User: My target is glycine cleavage system H protein from the Terrabacteria group: MELEFPEDLRYLDSHEYIRLDGEIATIGISAYAIEQLGDLVFLELPEVGDSLERGSSFGSIESVKAAEDLYPPVSGTVIDRNEAMIETPEVIADDPYGDGWLLKVRVENPDDELEDTLSAHDYRAMLEGEEGI

My starting nanobody is: ELQLVESGGGLVQAGGSLTVSCAASGFIFRFFVMGWSRQAPGKERELVAGIGLRGRASYADTVKGRFTISRDNAKNTLYLQMNSLKPEDTAMYYCARVRLFGGGLGGEIIYWGQGTQVTVSG

Folding the sequences together gives this model.
Amino acid sequence: MELEFPEDLRYLDSHEYIRLDGEIATIGISAYAIEQLGDLVFLELPEVGDSLERGSSFGSIESVKAAEDLYPPVSGTVIDRNEAMIETPEVIADDPYGDGWLLKVRVENPDDELEDTLSAHDYRAMLEGEEGI
Amino acid sequence: ELQLVESGGGLVQAGGSLTVSCAASGFIFRFFVMGWSRQAPGKERELVAGIGLRGRASYADTVKGRFTISRDNAKNTLYLQMNSLKPEDTAMYYCARVRLFGGGLGGEIIYWGQGTQVTVSG
Repeated sequence: MELEFPEDLRYLDSHEYIRLDGEIATIGISAYAIEQLGDLVFLELPEVGDSLERGSSFGSIESVKAAEDLYPPVSGTVIDRNEAMIETPEVIADDPYGDGWLLKVRVENPDDELEDTLSAHDYRAMLEGEEGI
Repeated sequence: ELQLVESGGGLVQAGGSLTVSCAASGFIFRFFVMGWSRQAPGKERELVAGIGLRGRASYADTVKGRFTISRDNAKNTLYLQMNSLKPEDTAMYYCARVRLFGGGLGGEIIYWGQGTQVTVSG
């Protein structure tokens, strides 16, 4: 597989990523998700101050060929959202792990919230087992 | 090919115990949240127990304290120990691969097996 998955991130089987820095989590979607979706046209995100709960969709992303729900890797409170990506979703693909971030979330129990996430190594192994890449 | 094969169902008297199991193949079992769902006649299927990658379990209120979900990643096997069974527990029980298991039992069921029948009499 030619795609890169930064090793400082954790990943979900639904292809969201999380970068956890203390109590602040940055959430986005992996380069694999972008490759599968294609040209992005719409992004729906919660408002600052909204609560996220693991297991419940927080928003959606649409491409010319598909729409997918987005799932939070952690529970917490939204403290920032990337208005530039909401306005111009197609540019997420240019830098999904950097400028293409979607939300920043305050996490109350950071040590416990990564239980059901995958390392970059395990995420790549998951993708290769499903796709034969 | 992806397969979930349930076994261990049967007829049991109220107050009794039963363990059902699920043999998984065709995917890397340890990478996925797993669960047990059930469907009683005329009712919608419901997820009654879920278990995360590191073994954290969650249960529907109707079974909490009576049912115990567990997984053996070395054997690719999921278990549900059912104690203090009631006639209301009568249902077809399905092993499920769940897309996400958050704090509740709201995760999306991606794949499930043929099921194993549990019938509680009395």

How does it sit?

Expert: The structures here are modeled, so every binding effect is a prediction rather than a measurement. Numbering is sequential along each chain, not by an antibody scheme.

In CDR1, Phe31 and Phe32 lie against the target helix bearing Met126, and Val33 meets target Asp116. In CDR2, Leu53 also contacts Asp116, while Arg56 pairs with target Glu115. In CDR3, Arg97, Arg99 and Leu100 reach target Glu130, Ser14 and Leu12, respectively.

User: Gly104 in CDR3 has no lasting target contact. Tell me what G104R does to affinity.

Expert: It is predicted to lower it. The design finds no reliable pose, perhaps because the loop needs glycine's small size or flexibility.

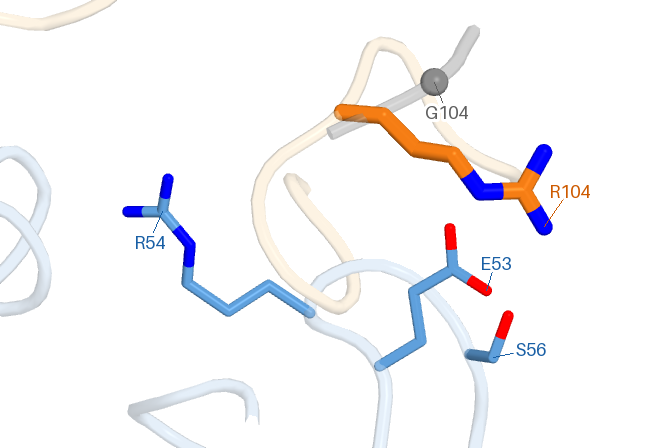
G104R overlaid on the parent's pose near target Glu53, Arg54 and Ser56, with the old side chain gray, the new one orange and target residues blue. Throughout, dashed lines are the polar contacts of just the one model drawn; some don't hold up in repeat predictions, and the text doesn't count them.

User: Binder Phe31 rests against target Leu118, Asp122, Ala125 and Met126. How would you describe the impact of F31L on binding?

Expert: Positive, by prediction, and this becomes the parent sequence. Leucine keeps those contacts and may fit the helix more easily than a ring. Binder Ile28 now meets target Ala125, and binder Arg30 and Arg56 gain salt bridges to target Asp122 and Asp116, respectively, though binder Leu100 leaves target Leu12.

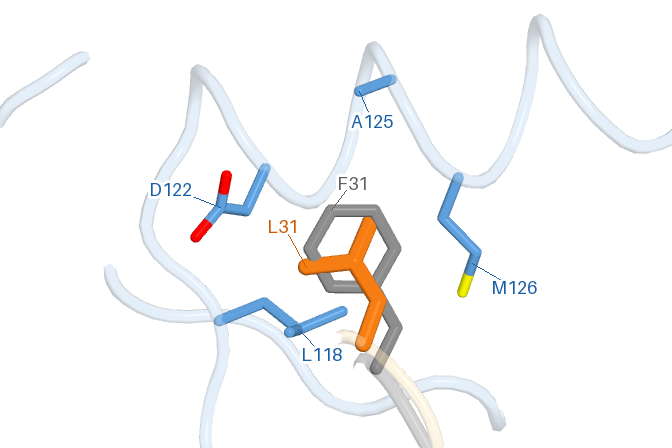
F31L beside target Leu118, Asp122, Ala125 and Met126.

User: Gly103 in CDR3 has no consistent partner. Would G103P hurt the binder's grip?

Expert: Yes, predicted binding weakens greatly, with no dependable pose. Proline may forbid a backbone shape the loop needs.

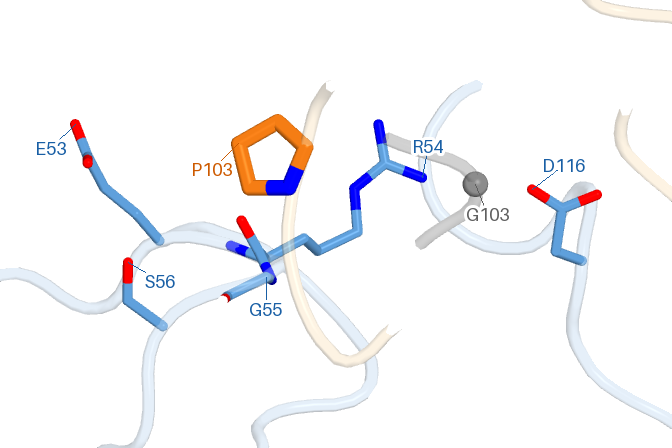
G103P overlaid on the parent's pose near target Arg54, Gly55 and Asp116.

User: Binder Gly104 still lacks a stable contact. Any binding benefit from G104R with Leu31 present?

Expert: None. It's a large predicted liability. The pose is again uncertain, suggesting the loop still accommodates arginine poorly.

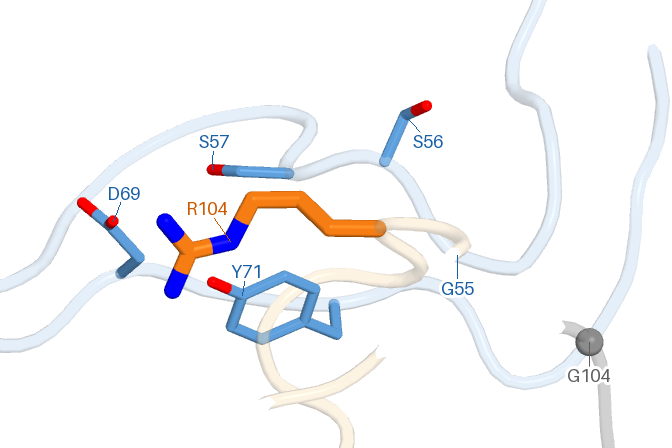
G104R overlaid on the parent's pose near target Ser56, Asp69 and Tyr71.

User: Binder Phe32 lies against target Met126 and Glu130. Does F32R give better affinity than the parent sequence has?

Expert: No, much poorer predicted affinity, and no clear placement. Despite the nearby glutamate, a charged group may sit badly beside methionine.

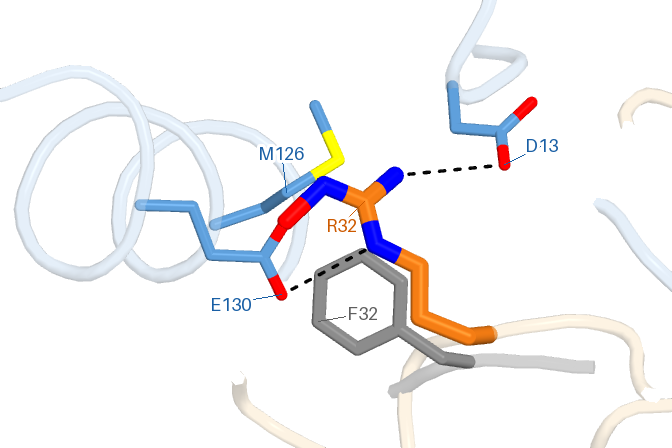
F32R with target Asp13, Met126 and Glu130.

User: Binder Leu100 currently has no firm contact. Claim: L100N binds better than the parent sequence. Agree or disagree?

Expert: Disagree; it is expected to bind worse. Its pose is unresolved, and the parent's contacts don't explain the loss.

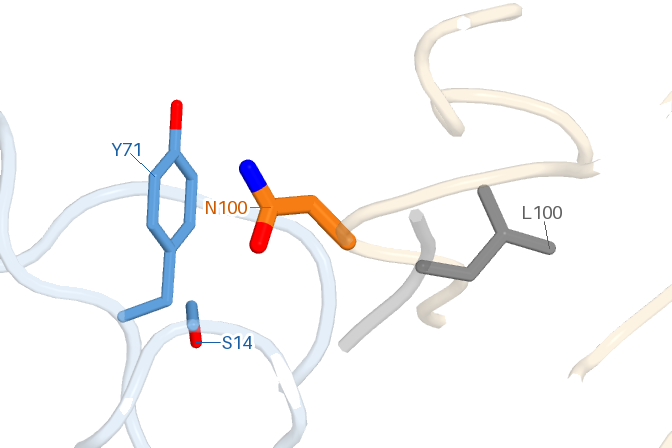
L100N overlaid on the parent's pose near target Ser14 and Tyr71.

User: In CDR3, Phe101 leans on target Tyr71 and shares a backbone hydrogen bond with target Gly55, while Gly102 grazes target Arg54 and Asp116. Tell me what F101G/G102A does to affinity.

Expert: It lowers predicted affinity sharply, leaving no reliable pose. Losing the ring could remove useful packing, or alanine could crowd the loop; their effects can't be separated.

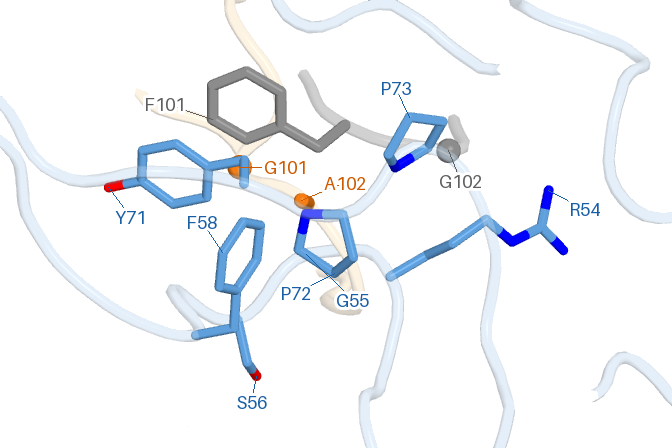
F101G/G102A overlaid on the parent's pose near target Arg54, Gly55 and Tyr71.

User: Binder Arg56 forms salt bridges with target Glu115 and Asp116 and a backbone hydrogen bond with Glu115, but sits near target Arg54. How would you describe the impact of R56D?

Expert: Negligible, by prediction, so the parent sequence stays. The pose shifts, those bonds disappear, and aspartate lies near the like-charged Glu115. Relief of repulsion from target Arg54 may offset the losses.

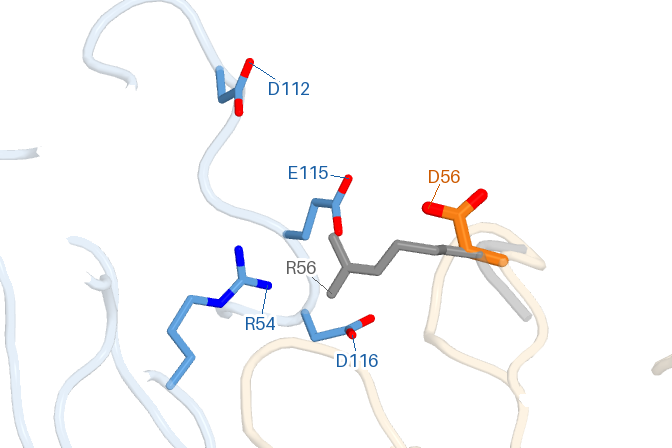
R56D with target Arg54, Asp112, Glu115 and Asp116.

User: Binder Leu53 meets target Asp116 through packing and a backbone hydrogen bond, and binder Arg99 just brushes target Asp13. Would L53N/R99K hurt the grip?

Expert: Yes, modeled binding is far weaker, with no settled pose. Asparagine may pack less well than leucine, but lysine could also contribute.

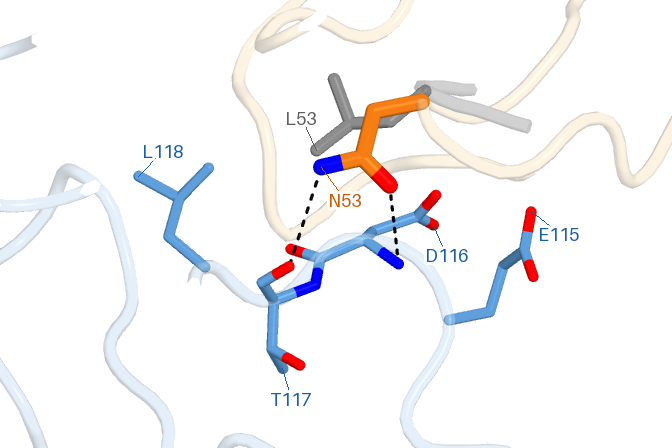
L53N with target Glu115, Asp116, Thr117 and Leu118.

User: Binder Leu53 contacts target Asp116, and binder Gly102 skims that residue and target Arg54. Any benefit from L53H/G102E?

Expert: None. It's a severe predicted liability, without a convincing pose. Histidine might disturb packing, or glutamate might repel Asp116; neither is tested alone.

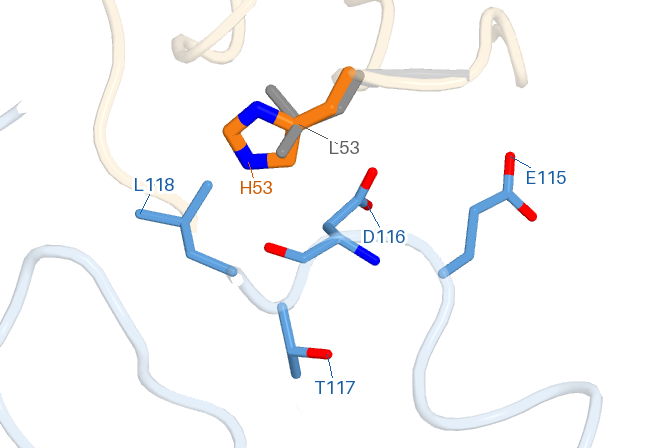
L53H overlaid on the parent's pose near target Glu115, Asp116 and Leu118.

User: Binder Phe32 touches target Met126 and Glu130, while binder Arg99 scarcely reaches target Asp13. Does F32L/R99H give better affinity than the parent sequence has?

Expert: Yes, far better predicted affinity, and both mutations join the parent sequence. The pose shifts, leaving Leu32 without a regular partner, while His99 rests on Asp13 and hydrogen-bonds to it. Binder Leu100 gains backbone hydrogen bonds to target Asp13 and Arg54. Binder Arg56 moves away from target Arg54 and loses its bridge to target Asp116. The compact histidine may let CDR3 settle closer, though this design alone can't divide the credit.

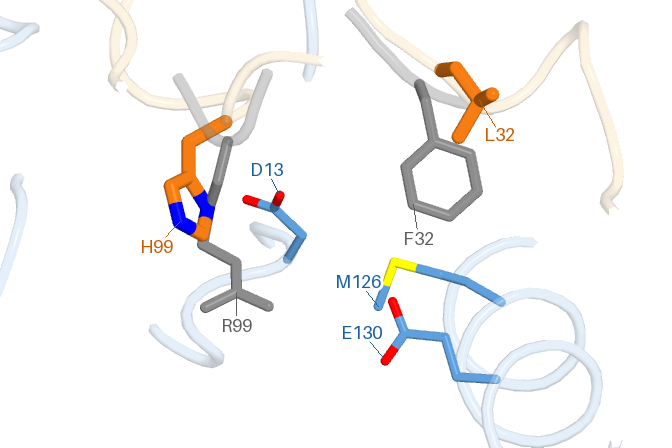
F32L/R99H with target Asp13, Met126 and Glu130.

User: Binder Gly104 has no lasting contact in this pose either. Claim: G104R now makes a better binder. Agree or disagree?

Expert: Disagree; computed binding is far worse, with no trustworthy pose. Losses in three backgrounds suggest a constraint on the loop's shape.

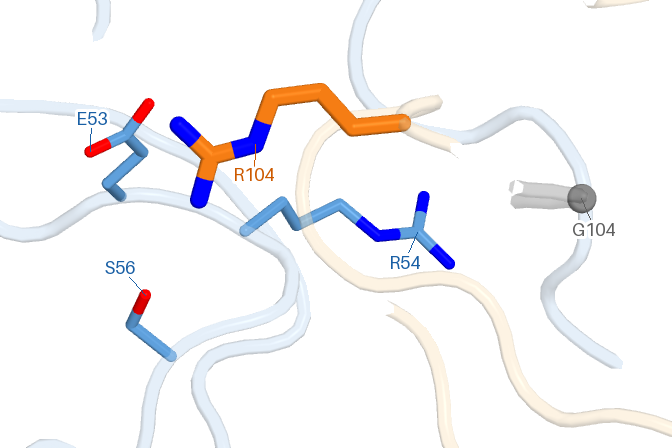
G104R overlaid on the parent's pose near target Glu53, Arg54 and Ser56.

User: Binder His99 is hydrogen-bonded to target Asp13. Tell me what H99R does to affinity.

Expert: It lowers predicted affinity greatly. Arginine forms a salt bridge with Asp13 and touches target Ser14 and Tyr71, but the backbone hydrogen bonds from binder Leu100 to target Arg54 and binder Phe101 to target Gly55 vanish. The longer side chain probably displaces the loop. Since Leu32 remains, this isolates the value of His99.

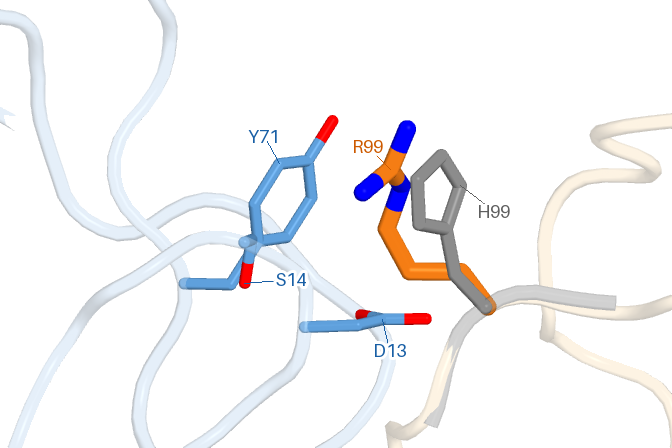
H99R with target Asp13, Ser14 and Tyr71.

User: Binder Arg56 retains its salt bridge with target Glu115. How would you describe the impact of R56Y?

Expert: Strongly negative in the prediction, with the pose undetermined. Aspartate is tolerated here in the earlier parent, so either tyrosine's ring fits poorly or the bridge may matter more now.

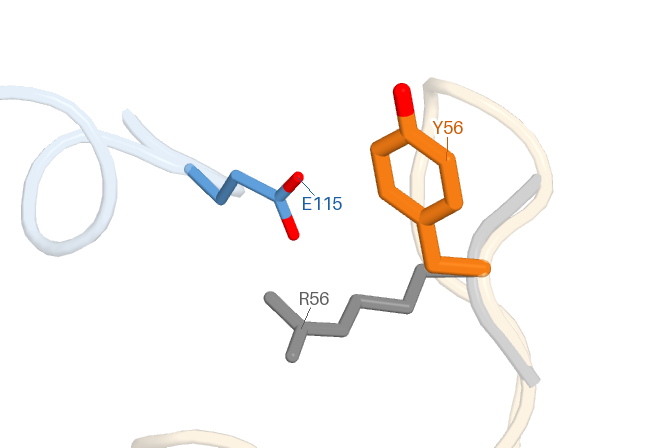
R56Y overlaid on the parent's pose near target Glu115.

User: Binder Leu31 sits against target Asp122, Ala125 and Met126. Would L31F hurt the grip?

Expert: Yes, binding is expected to weaken greatly. No reliable pose emerges, supporting the inference that leucine fits this helix better.

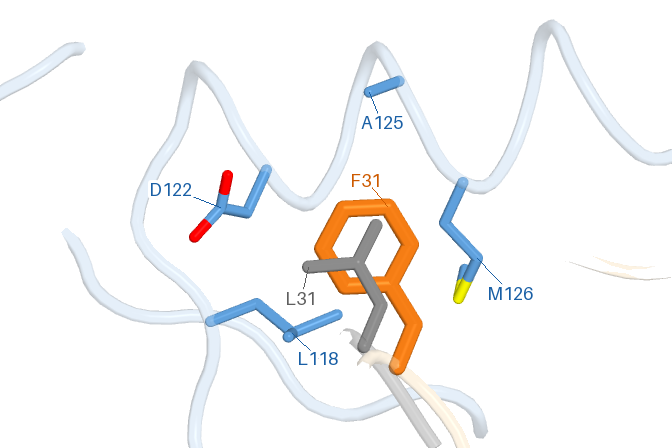
L31F with target Leu118, Asp122, Ala125 and Met126.

User: Which design comes out best overall?

Expert: The one carrying F31L/F32L/R99H: ELQLVESGGGLVQAGGSLTVSCAASGFIFRLLVMGWSRQAPGKERELVAGIGLRGRASYADTVKGRFTISRDNAKNTLYLQMNSLKPEDTAMYYCARVHLFGGGLGGEIIYWGQGTQVTVSG

It is predicted to bind far better than the start, with moderate confidence in its interface.

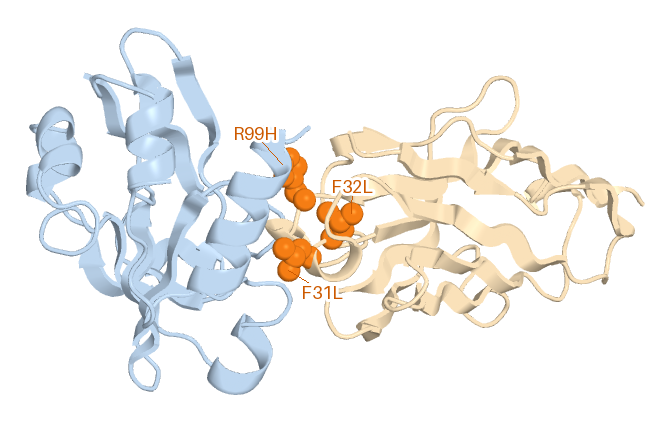
The final complex, with the target pale blue, the binder pale orange and the F31L/F32L/R99H side chains as orange spheres.

User: What does this target want from a binder?

Expert: The predictions favor a nonpolar CDR1 face against the target's Ala125 and Met126, built from Phe27, Ile28 and leucine rather than phenylalanine at 31. Leu32 is compatible, though its own benefit is unproven.

In CDR3, they favor compact, hydrogen-bonding His99 beside target Asp13, followed by hydrophobic Leu100 and Phe101, which add backbone hydrogen bonds to the target loop at Arg54 and Gly55. Binder Val33 and Leu53 cover target Asp116. Binder Arg30, Arg56 and Arg97 pair with target Asp122, Glu115 and Glu130, respectively, although extra salt bridges don't guarantee improvement.

On the binder, the predictions disfavor arginine at 32, 99 or 104, tyrosine at 56, asparagine at 100 and proline at 103. They also argue for keeping Leu53, Phe101 and Gly102, though only through paired mutations.